# Side-chain replacements in a minibinder against a C_GCAxxG_C_C family protein

The target, a C_GCAxxG_C_C family protein from Bacillota: MDAHKERGMRAAAYFTAGYNCAQAVVLAFGDVTGWDEKSAAALSSAFGGGMGRMREVCGAVSGMLLVLGTVRDACDPTDRAAKAALYHEVQTLAAAYREKNGSIICRELLAGVPVATGGEPEDRTPAYYKKRPCAEYVAFAAELLSRHLEQQQGT

The starting minibinder, 64 residues long: SQFLAQIAWYYIQQGLSKEEAEVYAYFLERALYGDDSGLSDEEKWEKYFPQIEVLLEIIRRYRQ

The predicted pose of the binder on its target:
Amino acid sequence: MDAHKERGMRAAAYFTAGYNCAQAVVLAFGDVTGWDEKSAAALSSAFGGGMGRMREVCGAVSGMLLVLGTVRDACDPTDRAAKAALYHEVQTLAAAYREKNGSIICRELLAGVPVATGGEPEDRTPAYYKKRPCAEYVAFAAELLSRHLEQQQGT
Amino acid sequence: SQFLAQIAWYYIQQGLSKEEAEVYAYFLERALYGDDSGLSDEEKWEKYFPQIEVLLEIIRRYRQ
Repeated sequence: MDAHKERGMRAAAYFTAGYNCAQAVVLAFGDVTGWDEKSAAALSSAFGGGMGRMREVCGAVSGMLLVLGTVRDACDPTDRAAKAALYHEVQTLAAAYREKNGSIICRELLAGVPVATGGEPEDRTPAYYKKRPCAEYVAFAAELLSRHLEQQQGT
Repeated sequence: SQFLAQIAWYYIQQGLSKEEAEVYAYFLERALYGDDSGLSDEEKWEKYFPQIEVLLEIIRRYRQ
């Protein structure tokens, strides 16, 4: 199995352990970000369920961006070139995700799947995993980001 | 640990290569959380078998 698909399955493992989509993607890159698992899980936690179950931006997409921002270390608010380059990378990743999956929005990705829309967590039963494509979205997001980072390192 | 080895061996029996089974067992065990101190390997197996099965199913679906 290639290293990018392995990264995808690493994210899927975190997701099956009970982490939300954003947490799963971020935790799959702990070796890249240098964050301890508690800090990574805490920072990413609110983005699950498409931003706290609002079903807006997909948590897997948010997770990719949290990792990207950390790796690019674009901390200086006055560095316009670094900000522009980062946002270009965001657009590139989002476009690839949208092309593969049809959207970056949770409710669109889950169209036709019954989901909770309140703030209550859903039980992580085997039926939950079988009915939801979230594990595949998480795996793809991590694989996509892994390929993206490798291509940029070649520079 | 014997629990990690048990997961890997189960995945081999389910048709994964040794290399894949060991990698996926490692990351699943690393990802599992909760208070399982004091649990035997048999008790851990019963507690986490649903996740072991779910990850296997995800691996199969994603490869297709």

The site was largely helical. Binder helix 2 and the following loop lay along the target from E6 to Y19 and also reached target E37. Binder helix 3 met part of the same stretch and a second one, from target Y129 to E143.

Every structure and every effect on binding described here came from computation, not experiment. Each round made one replacement in the working design, the best variant up to that point, and was judged against it.

## The contact face of helix 3

Round 1 made L55->Y in helix 3, where the leucine had rested against target A12 and A13. Predicted affinity increased greatly, and the variant became the working design. The tyrosine kept both contacts, reached target M9 and T16, and formed a hydrogen bond to the backbone of M9. Alanines leave room for a ring, and the hydroxyl probably anchored it there. Helix 2 may have contributed too: binder F27 gained target E6 and M9, and binder A31 gained target A13, although binder V23 lost E6.

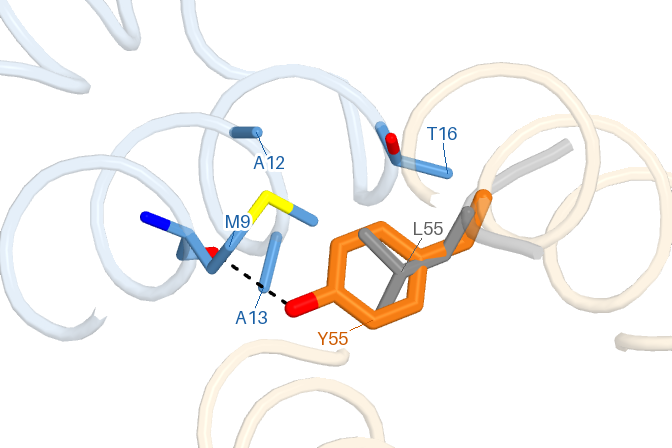
L55->Y beside target M9, A12, A13 and T16, with the old side chain gray, the new one orange and target residues blue. Only one of the repeated predictions is pictured each time, with dashes for its possible hydrogen bonds; the discussion ignores those that don't recur across predictions.

In round 2, Y62->N replaced a helix 3 tyrosine that lay against target M9, A139 and F140 and hydrogen-bonded to E143. The variant ranked far worse and was set aside. It could not be placed reliably on the target, so its contacts were unknown. A short, polar asparagine presumably could not cover the nonpolar surface under the ring.

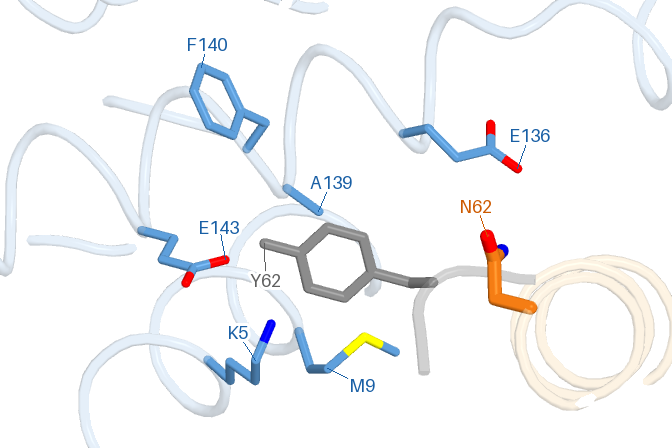
Y62->N laid onto the earlier design's pose, with target K5, M9, E136, A139, F140 and E143.

## The loop and the C-terminal turn

Round 3 tested Y33->Q in the loop after helix 2, where the tyrosine had leaned on target Y19. Computed binding went up, and the replacement was kept. The glutamine only grazed target E37, and binder R61 lost its packing against target E136. These contacts did not explain the gain, though a flexible polar residue may have suited the loop better than a ring.

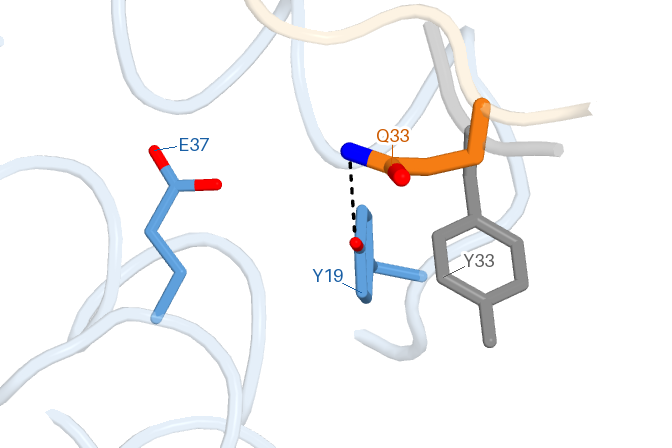
Y33->Q with target Y19 and E37.

Round 4 introduced R63->A near the end of helix 3, removing an arginine that had only brushed target M1. This was predicted to improve binding, and A63 joined Y55 and Q33 in the working design. The alanine settled against target M9 and binder R61 regained its packing on target E136, while binder Y62 lost a hydrogen bond to the backbone of target A139. A small, helix-favoring residue probably fitted beside the nonpolar methionine more easily than a long, charged one.

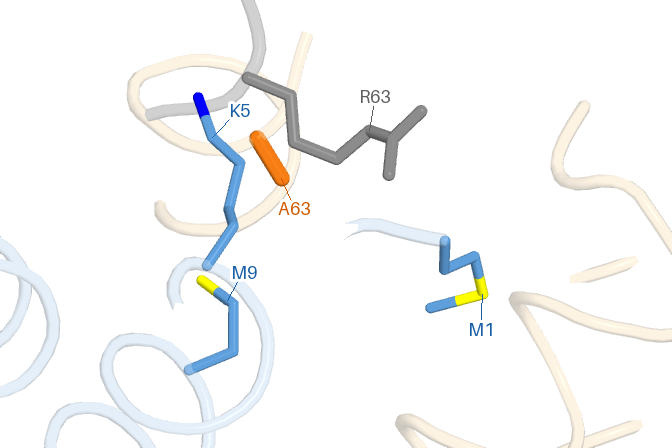
R63->A with target M1, K5 and M9.

Round 5 tried Y62->L. The tyrosine now touched target M9, E136, A139 and F140 and retained its hydrogen bond to E143. Predicted affinity decreased sharply, so Y62 stayed. The binder adopted a different pose, with the leucine against target A17. Hydrophobic character alone was apparently not enough to hold the original arrangement without the tyrosine's reach and hydroxyl.

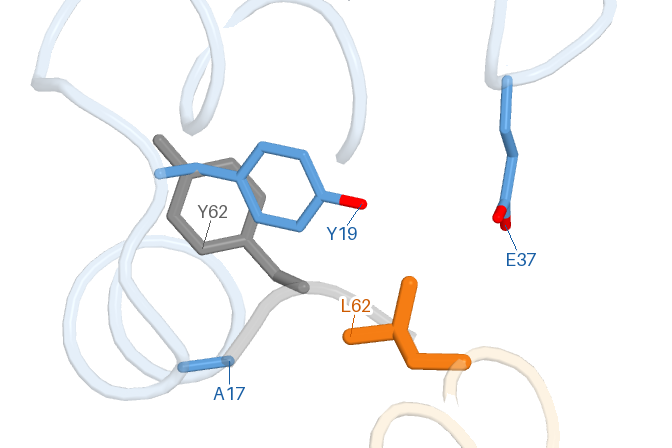
Y62->L with the old binder laid onto the new pose, showing target A17, Y19 and E37.

## Around the interface in helices 3 and 1

In round 6, I52->V shortened a helix 3 residue that had no stable contact with the target. Computed binding was essentially unchanged, and I52 was retained. The valine made no lasting contact either, so the missing carbon probably took nothing from the interface.

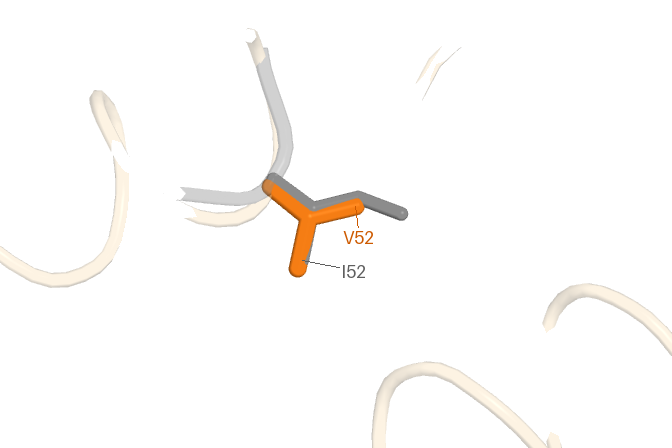
I52->V, with no target residue close enough to be drawn.

Round 7 made W9->E in binder helix 1, where the tryptophan had no consistent partner on the target. The variant ranked about the same and was not adopted. The glutamate also stayed out of the interface, which probably explained why so large a change in size and charge mattered so little.

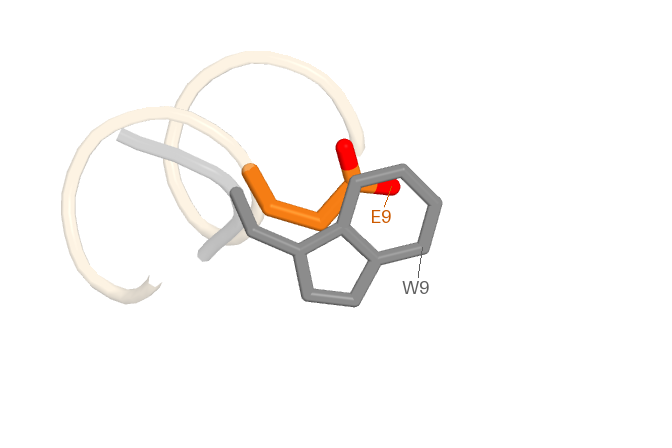
Binder W9->E, with no target residue near enough to show.

## Polar contacts with target E37 and T16

Round 8 tested R30->I in helix 2, replacing an arginine that formed a salt bridge with target E37. Predicted affinity held about level, and R30 remained. The isoleucine made only glancing contact with target Y14 and E37. The salt bridge seemed to contribute little, as is common at protein surfaces, where water competes for both charges.

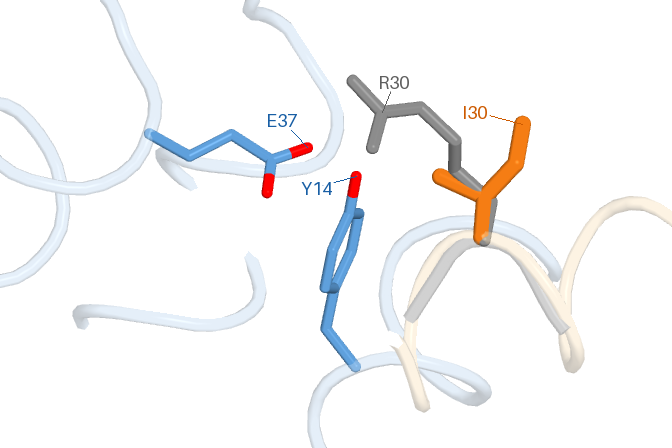
R30->I with target Y14 and E37.

Round 9 exchanged the same salt-bridging arginine for another positive residue, R30->K. Computed binding hardly moved, and the working design stood. The lysine preserved the bridge to target E37 and added a hydrogen bond to target Y14. Together with the isoleucine, this suggested a tolerant position where polar contacts brought little net benefit.

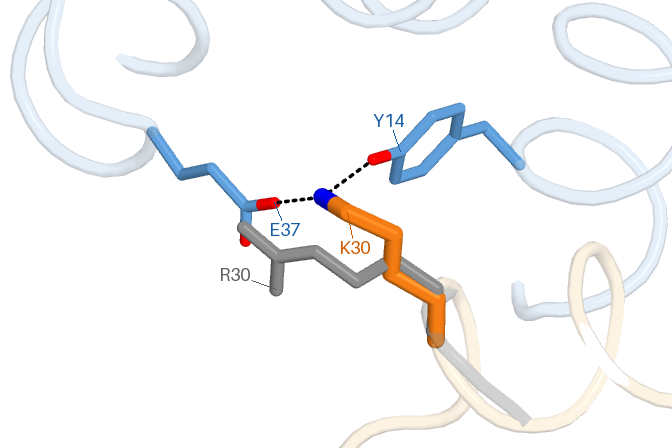
R30->K with target Y14 and E37.

In round 10, Q51->L changed a helix 3 glutamine that rested on target T16. It was predicted to impair binding severely and was rejected. The leucine scarcely reached T16, and binder Y62 lost contact with target M9. A branched, nonpolar side chain may have fitted poorly here and altered how the helix sat, although these modest contact changes did not fully account for the size of the loss.

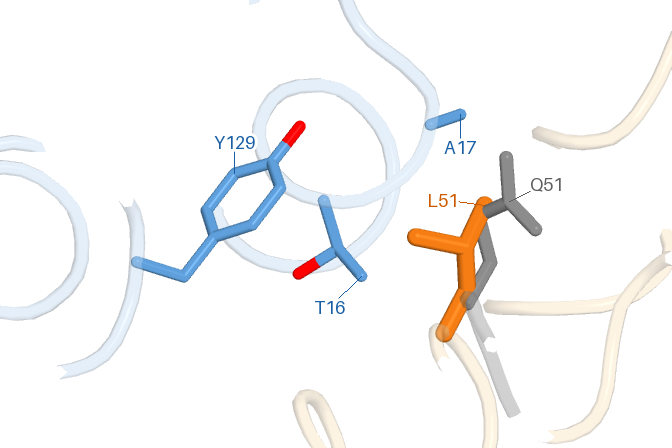
Q51->L with target T16, A17 and Y129.

## Helix 2 and its adjoining loop

Round 11 placed F27->P within helix 2, where the phenylalanine had spanned target E6, M9 and R10. Computed binding went down, and F27 was kept. The proline touched only R10, and new contacts from binder V23 to target E6 and from binder L28 to target A13 did not compensate. Loss of the broad ring was one likely cause. Proline also lacks the backbone NH needed for a helical hydrogen bond, and this round could not separate the two effects.

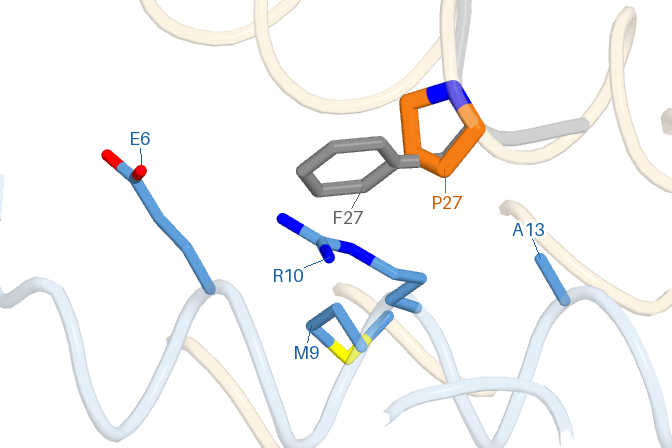
F27->P with target E6, M9, R10 and A13.

Round 12 made Q33->L in the loop, where the working design's glutamine now hydrogen-bonded to target E37. The two designs ranked about equally, so Q33 stayed. The leucine had no persistent target contact, implying that the hydrogen bond was dispensable. The gain in round 3 may therefore have owed more to removing tyrosine than to adding glutamine.

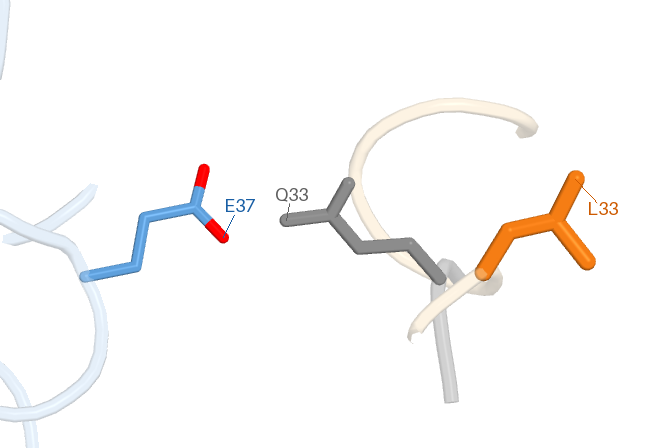
Q33->L with target E37.

## Along helix 3

In round 13, R61->V replaced an arginine that both lay against target E136 and formed a salt bridge with it. Predicted affinity showed no real change, and the replacement was not carried forward. The valine still touched E136, and binder Y62 recovered its hydrogen bond to the backbone of target A139. Either the charge pair was worth little or the recovered bond offset its loss.

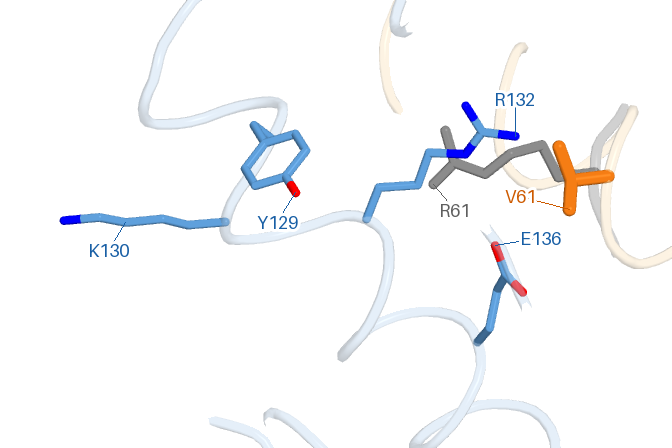
R61->V with target Y129, K130, R132 and E136.

Round 14 applied Q51->E to the glutamine resting on target T16. Computed binding stayed about where it was, and Q51 was retained. The glutamate maintained the T16 contact, and binder Y62 again gained the bond to the backbone of target A139. Glutamate, unlike leucine, closely resembles glutamine in shape, so this position appeared to depend on length and a polar tip more than on charge.

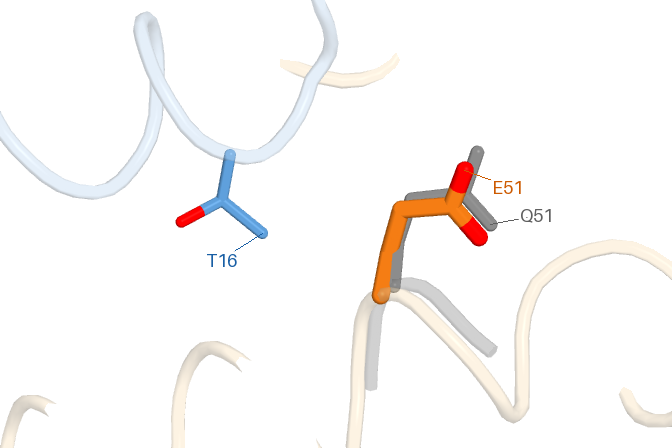
Q51->E with target T16.

Round 15 tried Y62->W at the tyrosine that contacted target M9, E136, A139 and F140 and hydrogen-bonded to E143. The variant was predicted to bind far worse and was dropped. No dependable bound arrangement emerged. The double ring may have been too bulky, and it lacked the hydroxyl. With asparagine and leucine also disfavored, the site seemed to require tyrosine's particular combination of shape and hydrogen bonding.

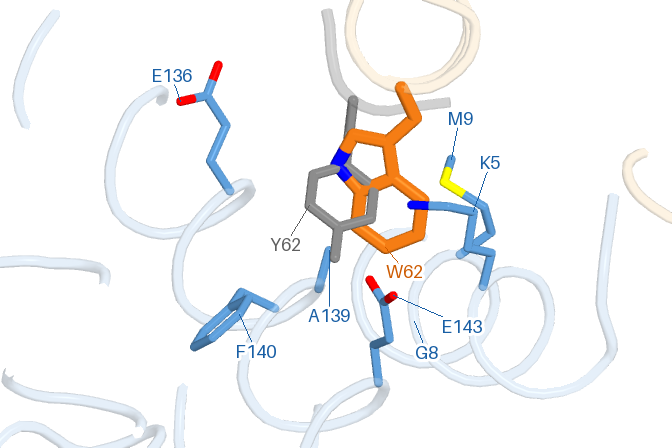
Y62->W with target K5, G8, M9, E136, A139, F140 and E143.

In round 16, Y55->W replaced the tyrosine that covered target M9, A12, A13 and T16 and hydrogen-bonded to the M9 backbone. Computed binding went down steeply, and Y55 remained. The tryptophan touched the same residues but lacked the hydrogen bond. Binder V54 gained target P126, while binder R61 and Y62 lost their packing on target E136 and F140, respectively. The larger ring probably both gave up a polar anchor and nudged helix 3 away from its other partners.

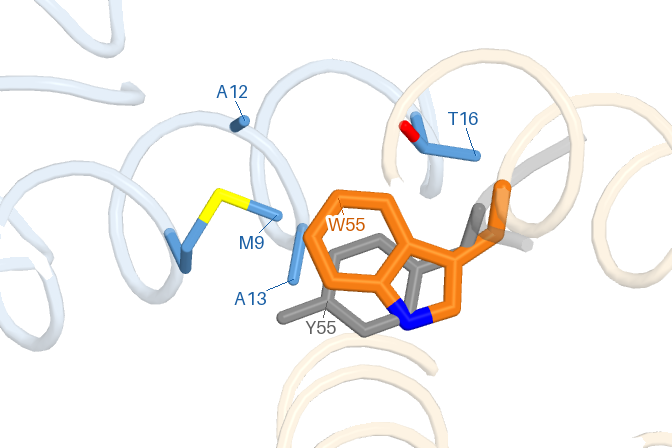
Y55->W with target M9, A12, A13 and T16.

## The interface as a whole

The best design carried Y33->Q/L55->Y/R63->A. It ranked far better than the starting design, and its interface was predicted with confidence.

Its sequence: SQFLAQIAWYYIQQGLSKEEAEVYAYFLERALQGDDSGLSDEEKWEKYFPQIEVYLEIIRRYAQ

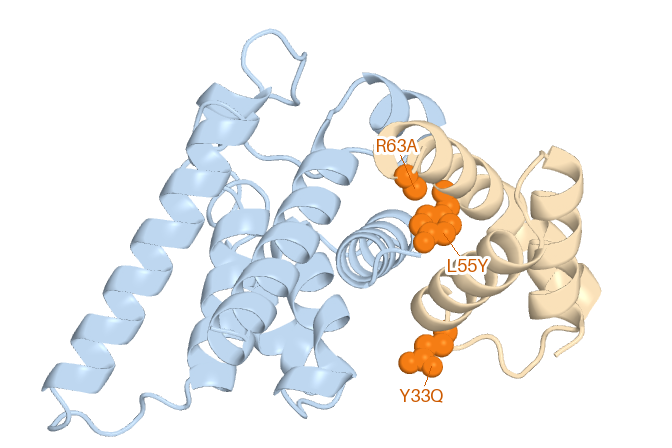
The whole final complex, with the target pale blue, the binder pale orange and the side chains that differ from the start as orange spheres.

Against this target, the predictions favored a binder anchored by two tyrosines on helix 3. Binder Y55 lay over target A12 and A13 and bonded to the M9 backbone, while binder Y62 covered target M9, A139 and F140 and bonded to E143. In support, they favored phenylalanine at binder position 27, glutamine or glutamate at 51 beside target T16, a small alanine at 63 beside target M9, and glutamine or leucine in place of tyrosine at 33. Binder A31, L32, V54, I58 and I59 supplied further nonpolar contacts but were not varied.

The salt bridges from binder positions 30 and 61 could each be given up with little predicted effect, and positions 9 and 52 tolerated the replacements tried. The predictions argued against tryptophan at either anchor, leucine at 51, 55 or 62, asparagine at 62, and proline at 27.